# Mutating a minibinder against phosphoribosylaminoimidazole synthetase

The target is phosphoribosylaminoimidazole synthetase from Polycladospora coralii.

Target sequence: MKVKCIKNKRYMFPRELVMQGNTLTTIFKGLCIDGVYNVYGMCLSGGEIKYLLHDKYAYAMWYYADLFEVIDHRLPSDWYHTFLGYRENSVSNVWGYKELIMHTNHFDDLVDLKEEALEIFHLRKKQMDHMYNRED

Starting binder: MSEKLKKALEQLRKLKKAFEKLDPKAFFPQMSLPQRGAYLKSLPGFDPKVREEVFKAAKKGNEEAIELLEELLEVLQDFPQFRQAFFGIRR

Predicted starting complex, target first:
């Protein structure tokens, strides 16, 4: 799946702040408006879809899906899915490459910038980039 | 206020001050992604237990916790990987 960035600002309600009626404006500086990004995974948390992208700083980062317009709807045929249950402030669903689903620690290790997790991500990114560059 | 929460708030203020001193243009080009991860782990306020205590208090309406989280979120907008690691959703 390929997405085009349509905005880099979002009003956010940190879950703990919503009871006070407070909002935070967040600026996603890792995104270029009109930039095209390949999607390497998806997750659902707090009722919102997020995309795993390789941003302009070369980070593996989760971004809210409402920052984008989908411009190529194809998904890799070798993606996996898992349902983790509905838990407060947690991910309920993950879609993506094998290690993102099947390796218990990979999701969190990638968020924590662990070297082994980054190596796995870059290998899978390279494979998925080849698939996304196909025209058919 | 509990002693556990008081210590957690103090550690999180130290985290905020550490990032306020960083120049994001100098910081990002000088570190590899694993080096940034190692730096993050060295910061006391980035302990998952500290984060959990402060978020719990903020959810219950603790004004000091809410204000500190808002300030930290603003400071970390120039450090997106650390922002994701602190505020991001975990499995």
């Amino acid at each position: 799946m390929k997405v085009k960035c349509i905005k880099n600002k979002r009003y956010m309600f940190p879950r703990e702040l919503v009871m006070q009626g407070n909002t935070l404006t967040t600026i996603f500086k890792g995104l270029c408006i009109d930039g095209v990004y390949n999607v390497y995974g998806m997750c659902l948390s707090g009722g919102e879809i997020k995309y795993l992208l390789h941003d302009k700083y070369a980070y593996a980062m989760w971004y809210y899906a409402d920052l984008f317009e989908v411009i190529d709807h194809r998904l890799p045929s070798d993606w996996y899915h898992t349902f983790l249950g509905y838990r407060e402030n947690s991910v309920s669903n993950v879609w993506g490459y094998k290690e993102l689903i099947m390796h218990t620690n990979h999701f969190d290790d990638l968020v924590d910038l662990k070297e082994e997790a980054l190596e796995i991500f870059h290998l899978r990114k390279k494979q998925m980039d080849h698939m996304y560059n196909r025209e058919d | 206020m509990s002693e556990k929460l008081k210590k957690a708030l103090e550690q999180l203020r130290k985290l905020k001050k550490a990032f306020e001193k960083l120049d994001p243009k100098a910081f990002f080009p000088q570190m590899s992604l694993p080096q940034r991860g190692a730096y993050l782990k060295s910061l006391p306020g980035f302990d998952p237990k500290v984060r959990e205590e402060v978020f719990k208090a903020a959810k219950k309406g603790n004004e000091e916790a809410i204000e500190l989280l808002e300030e930290l979120l603003e400071v970390l907008q120039d450090f997106p990987q650390f922002r994701q690691a602190f505020f991001g959703i975990r499995r």

Every structure and outcome here is predicted, and none comes from a binding experiment.

## Q77E + Q81F

Problem: What does Q77E + Q81F do to the starting binder?

Solution: The pair is predicted to boost binding and gives a new parent. Binder E77 hydrogen-bonds to the backbone of target I27 and rests against I27 and K29, which glutamine only grazed. Binder F81 keeps target Y59 and L113 but loses M61. Either mutation could be responsible.

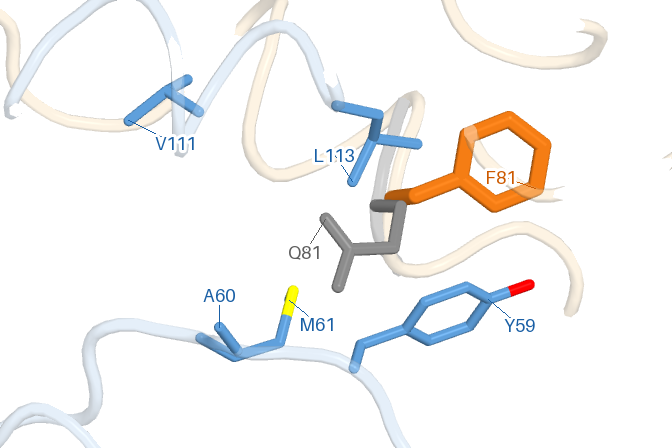
Q81F beside target Y59, M61 and L113, with the old side chain gray, the new one orange and target residues blue. Each close-up shows one of several predicted models, with close polar atoms joined by dashes; only those that persist from model to model count as bonds in the text.

## I89P

Problem: How does I89P, in the binder's tail, fare?

Solution: It is predicted to bind far better and becomes the parent. Proline keeps target C43, K50, W62 and F107, losing V91. Its rigid ring may hold the tail in a favorable shape. Elsewhere, binder E63 and I66 gain contact with target R15.

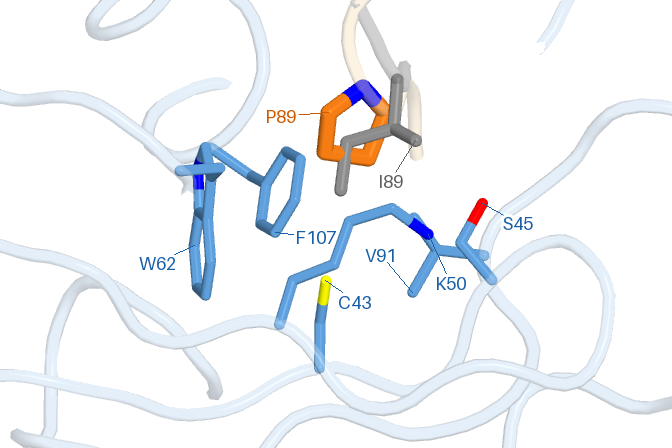
I89P among target C43, K50, W62, V91 and F107.

## F55D + F81V + R83F

Problem: What follows from F55D + F81V + R83F?

Solution: Predicted binding diminishes, so the parent stays. Binder D55 loses target M19, V81 offers less bulk to target Y59 and L113, and binder F83 adds target M12 and T26 to F28. Shedding two aromatic rings may outweigh adding one.

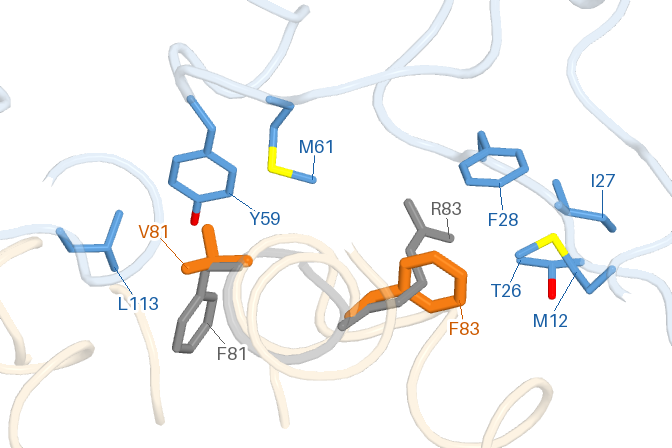
R83F and F81V with target M12, T26, F28, Y59 and L113.

## F28R

Problem: Does the loop mutation F28R matter?

Solution: It is predicted to be harmful and is dropped. Phenylalanine had no lasting target contact, whereas arginine reaches target Y57, and binder P89 loses target K50. Perhaps the phenylalanine supports the binder's own fold.

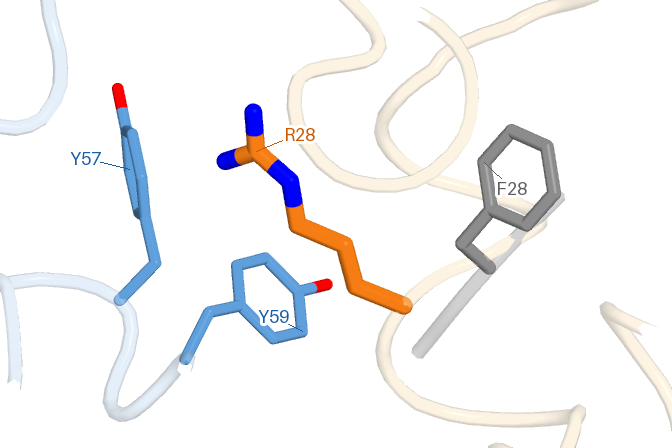
F28R near target Y57 and Y59.

## A58S

Problem: What does A58S do in helix 3?

Solution: Predicted binding hardly changes, and alanine stays. Serine turns a glancing contact with target E16 into a hydrogen bond to its backbone, which may only repay the cost of taking the hydroxyl out of water.

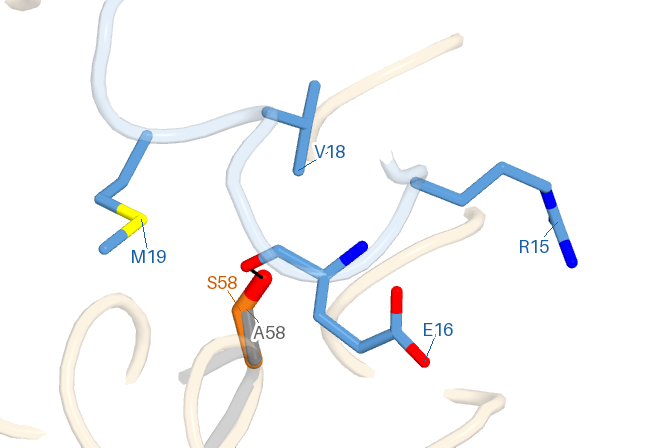
A58S beside target E16, V18 and M19.

## K41A + I66L

Problem: How does K41A + I66L compare with the parent?

Solution: The pair is predicted to be harmless, but is not kept. Alanine gives up a salt bridge to target D112, while leucine trades target R15 and E16 for the hydrophobic L17 and M19. The effects may be small or may cancel.

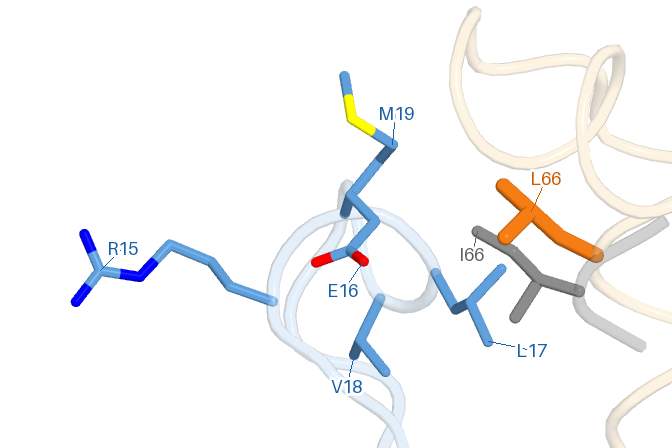
I66L with target R15, E16, L17 and M19.

## P29A + R36Q + E63K

Problem: What should we expect from P29A + R36Q + E63K?

Solution: By the model, this variant is about as likely to bind as the parent, which stays. Binder position 29 remains off the interface, and Q36 preserves the hydrogen bond to target Y59. Binder K63 loses the salt bridge to target R15, suggesting that bridge is dispensable.

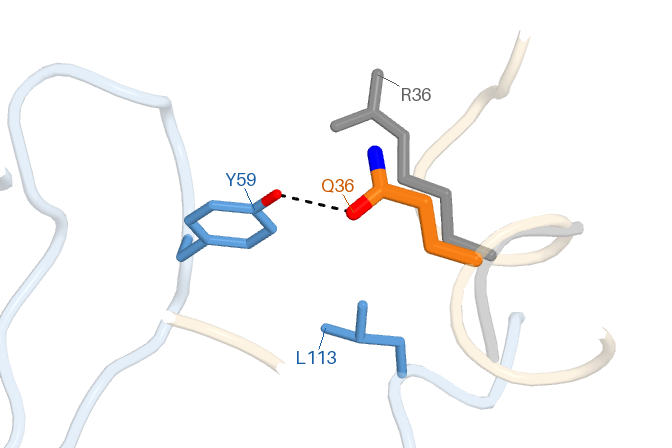
R36Q near target Y59 and L113.

## E63A + E77Y

Problem: What happens when E63A + E77Y replaces two acids in helix 4?

Solution: The variant is predicted to bind worse and is discarded. Alanine loses the bridge to target R15. Tyrosine still lies against target I27 and K29 but lacks the backbone hydrogen bond. Since the variant carrying E63K was tolerated, E77Y is the likelier cause.

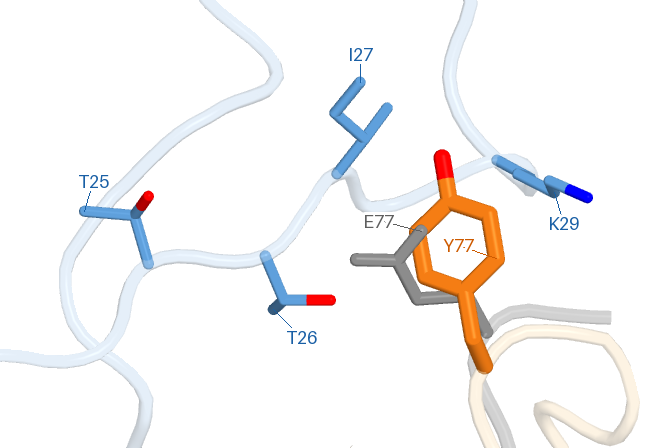
E77Y beside target I27 and K29.

## E70Q

Problem: What comes of neutralizing a charge with E70Q?

Solution: The mutation is predicted to be neutral, and the parent stands. Glutamine exchanges a salt bridge to target R15 and contact with T23 for contact with target L24, apparently an even trade.

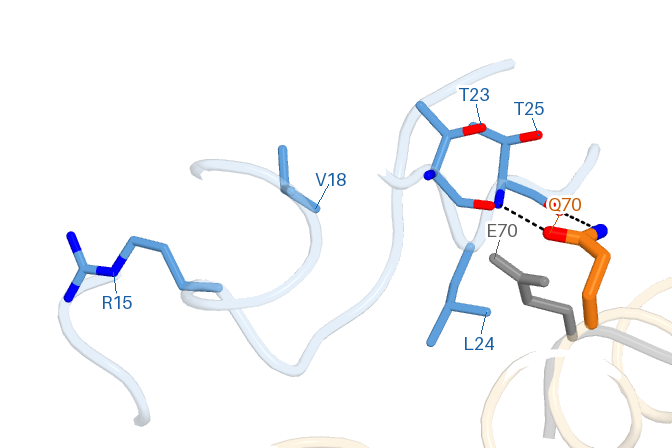
E70Q with target R15, T23 and L24.

## R83M

Problem: How does helix 5 take R83M?

Solution: By the model, the variant is less likely to bind, so arginine stays. Methionine touches target T26 instead of F28. Arginine's charged, hydrogen-bonding tip may suit this target loop better than a hydrophobic group, which also fits the variant containing R83F.

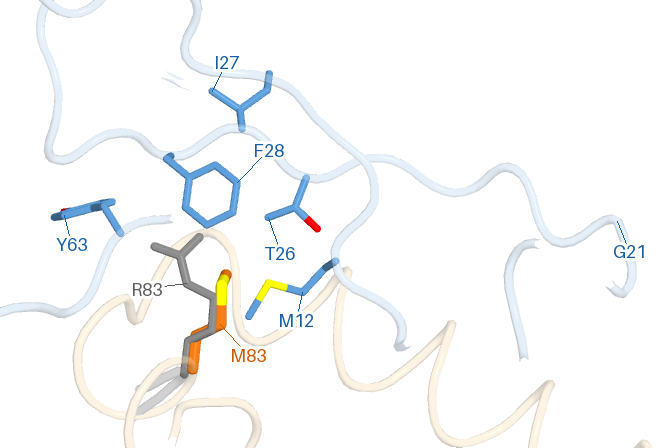
R83M near target T26, I27 and F28.

## K59V + R83K + R91Y

Problem: Where does K59V + R83K + R91Y lead?

Solution: It is predicted to diminish binding and is set aside. Binder V59 loses a salt bridge to target E88, and K83 only brushes target F28. Binder Y91 keeps target L84 and F107 but loses hydrogen bonds to target R87 and L100. No single loss can be blamed.

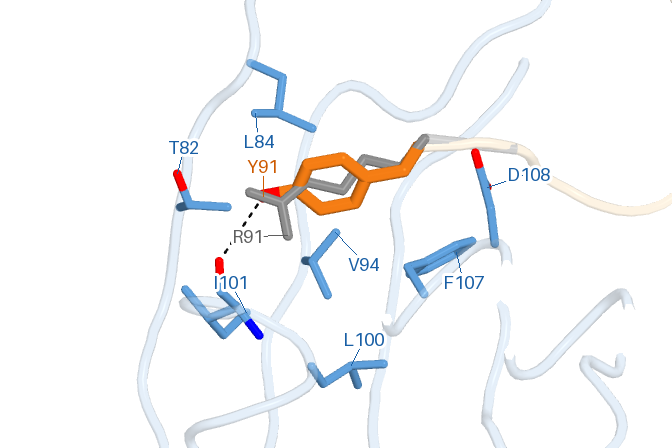
R91Y among target L84, L100, I101 and F107.

## D78W + P80M

Problem: What do the larger side chains of D78W + P80M bring?

Solution: Predicted binding is far worse, and neither is kept. Tryptophan still touches target K29 but cannot form aspartate's salt bridge. Methionine leaves target Y57 and Y59 for F28 and M61. Both the charge pair and proline's fit against the tyrosines plausibly matter.

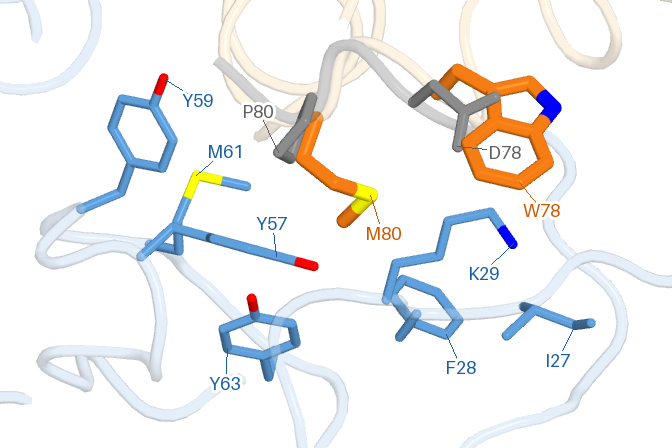
P80M and D78W with target F28, K29, Y57, Y59 and M61.

## L73Q + E77R + F87E

Problem: How does the binder respond to L73Q + E77R + F87E?

Solution: The set is predicted to be very harmful and is dropped. Binder R77 loses the bond to target I27 and puts positive charge near target K29, probably repelling it. Binder E87 loses target M19 and G21, while binder Q73 shifts from target G21 and N22 to L24 and T26. All three may contribute.

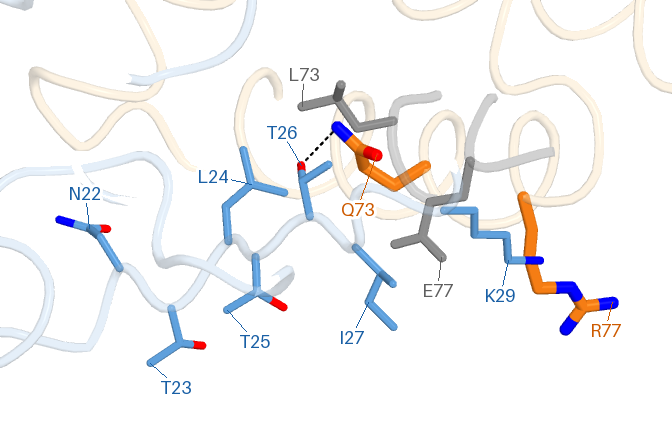
L73Q and E77R beside target L24, T26, I27 and K29.

## A58M + R91A

Problem: What if A58M + R91A enlarges one side chain and trims another?

Solution: The pair is predicted to be harmless, though the parent stays. Binder M58 reaches target F13 and L24. Binder A91 loses target L84, L100 and I101, yet keeps F107 and its own backbone's bonds to target R87 and D108. Those may suffice, or methionine may compensate.

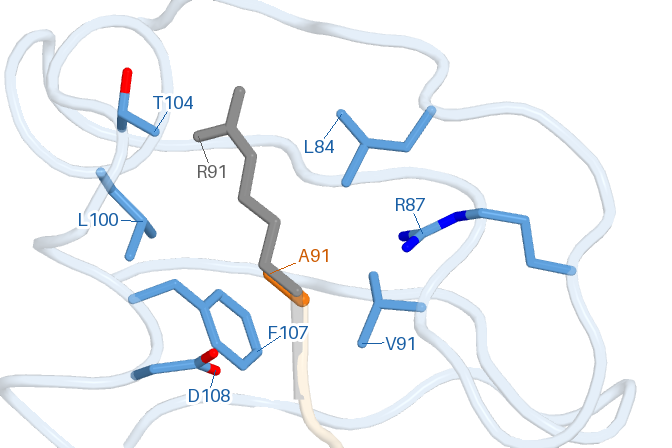
R91A with target L84, R87, F107 and D108.

## Q11K + K41R + F81K

Problem: What is the effect of Q11K + K41R + F81K?

Solution: Together they are predicted to be helpful, and this variant becomes the parent. Binder K81 keeps target Y59 and L113, adds M61, and hydrogen-bonds to the backbone of target A60 and V111. Lysine's carbon chain can supply packing while its amine reaches carbonyls.

Binder R41 swaps the salt bridge with target D112 for a bond to that residue's backbone and touches target K114. Binder position 11 has no lasting contact before or after. F81K is an appealing explanation, but it is not isolated.

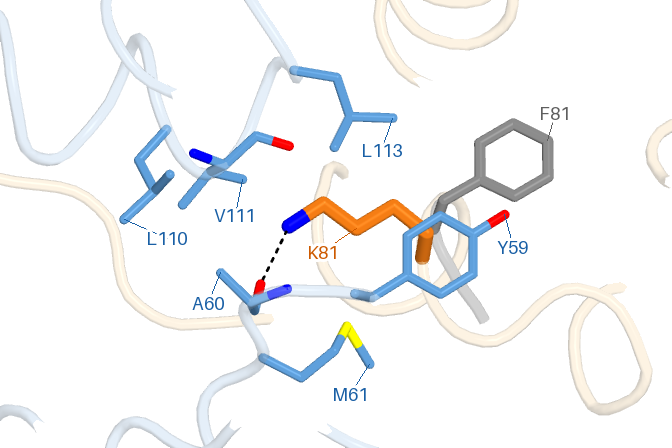
F81K among target Y59, A60, M61, V111 and L113.

## L33P + K81L

Problem: How does L33P + K81L compare with this parent?

Solution: It is less likely to bind, by the model, and is not kept. Binder L81 loses target M61 and both backbone hydrogen bonds, while binder P33 loses target Y59. Either could account for the decline.

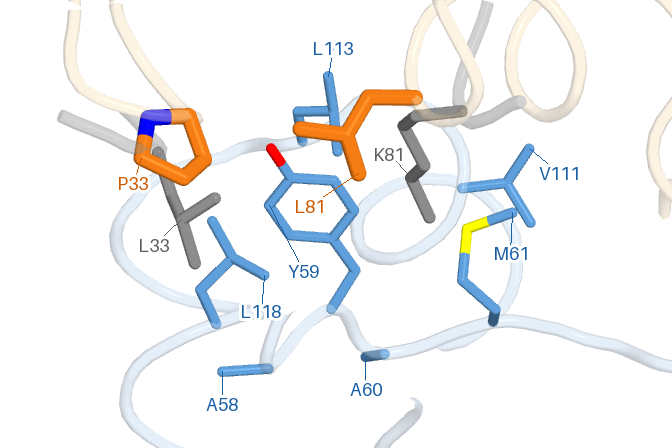
K81L and L33P with target Y59, A60, M61, V111 and L118.

## L33P

Problem: What does L33P do alone?

Solution: It too is predicted to bind worse, so leucine stays. Proline gives up target Y59, merely skims L113 and L118, and may distort binder helix 2. The previous decline therefore cannot be pinned on K81L.

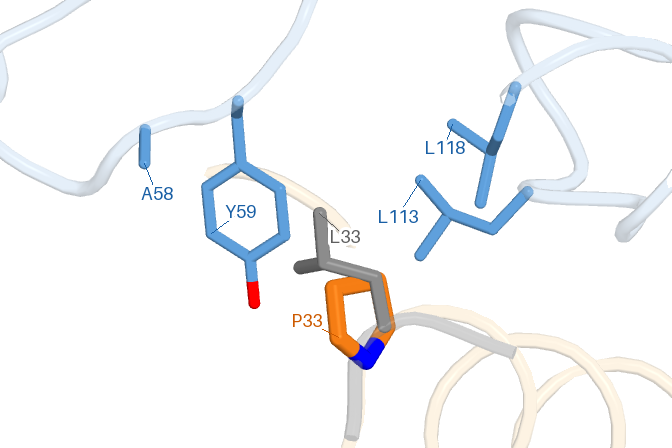
L33P near target Y59, L113 and L118.

## Q11K + K41R + Q77E + Q81K + I89P

The best design carries these five mutations and is predicted to bind far better than the start, with a confidently modelled interface.

Final sequence: MSEKLKKALEKLRKLKKAFEKLDPKAFFPQMSLPQRGAYLRSLPGFDPKVREEVFKAAKKGNEEAIELLEELLEVLEDFPKFRQAFFGPRR

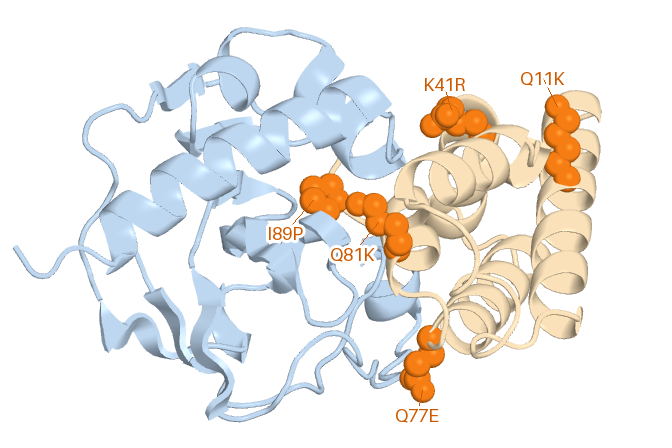
The final complex, with the target pale blue, the binder pale orange and side chains that differ from the start as orange spheres.

The predictions most clearly favor proline at binder position 89, against target C43, K50, W62 and F107. Single mutations also support binder L33 against target Y59, binder R83 beside the target loop around I27, and binder F28 despite its lack of direct contact.

Combined mutations suggest acids at binder positions 77 and 78 facing target K29, proline at 80 against target Y57, and lysine at 81, which both packs and reaches backbone carbonyls. Binder positions 58, 63 and 70 appear more forgiving.

The predictions argue against proline at binder position 33, arginine at 28 and hydrophobic replacements at 83. With less certainty about the individual causes, they also disfavor positive charge at 77, bulky replacements at 78 and 80, and acids in place of binder F55 and F87.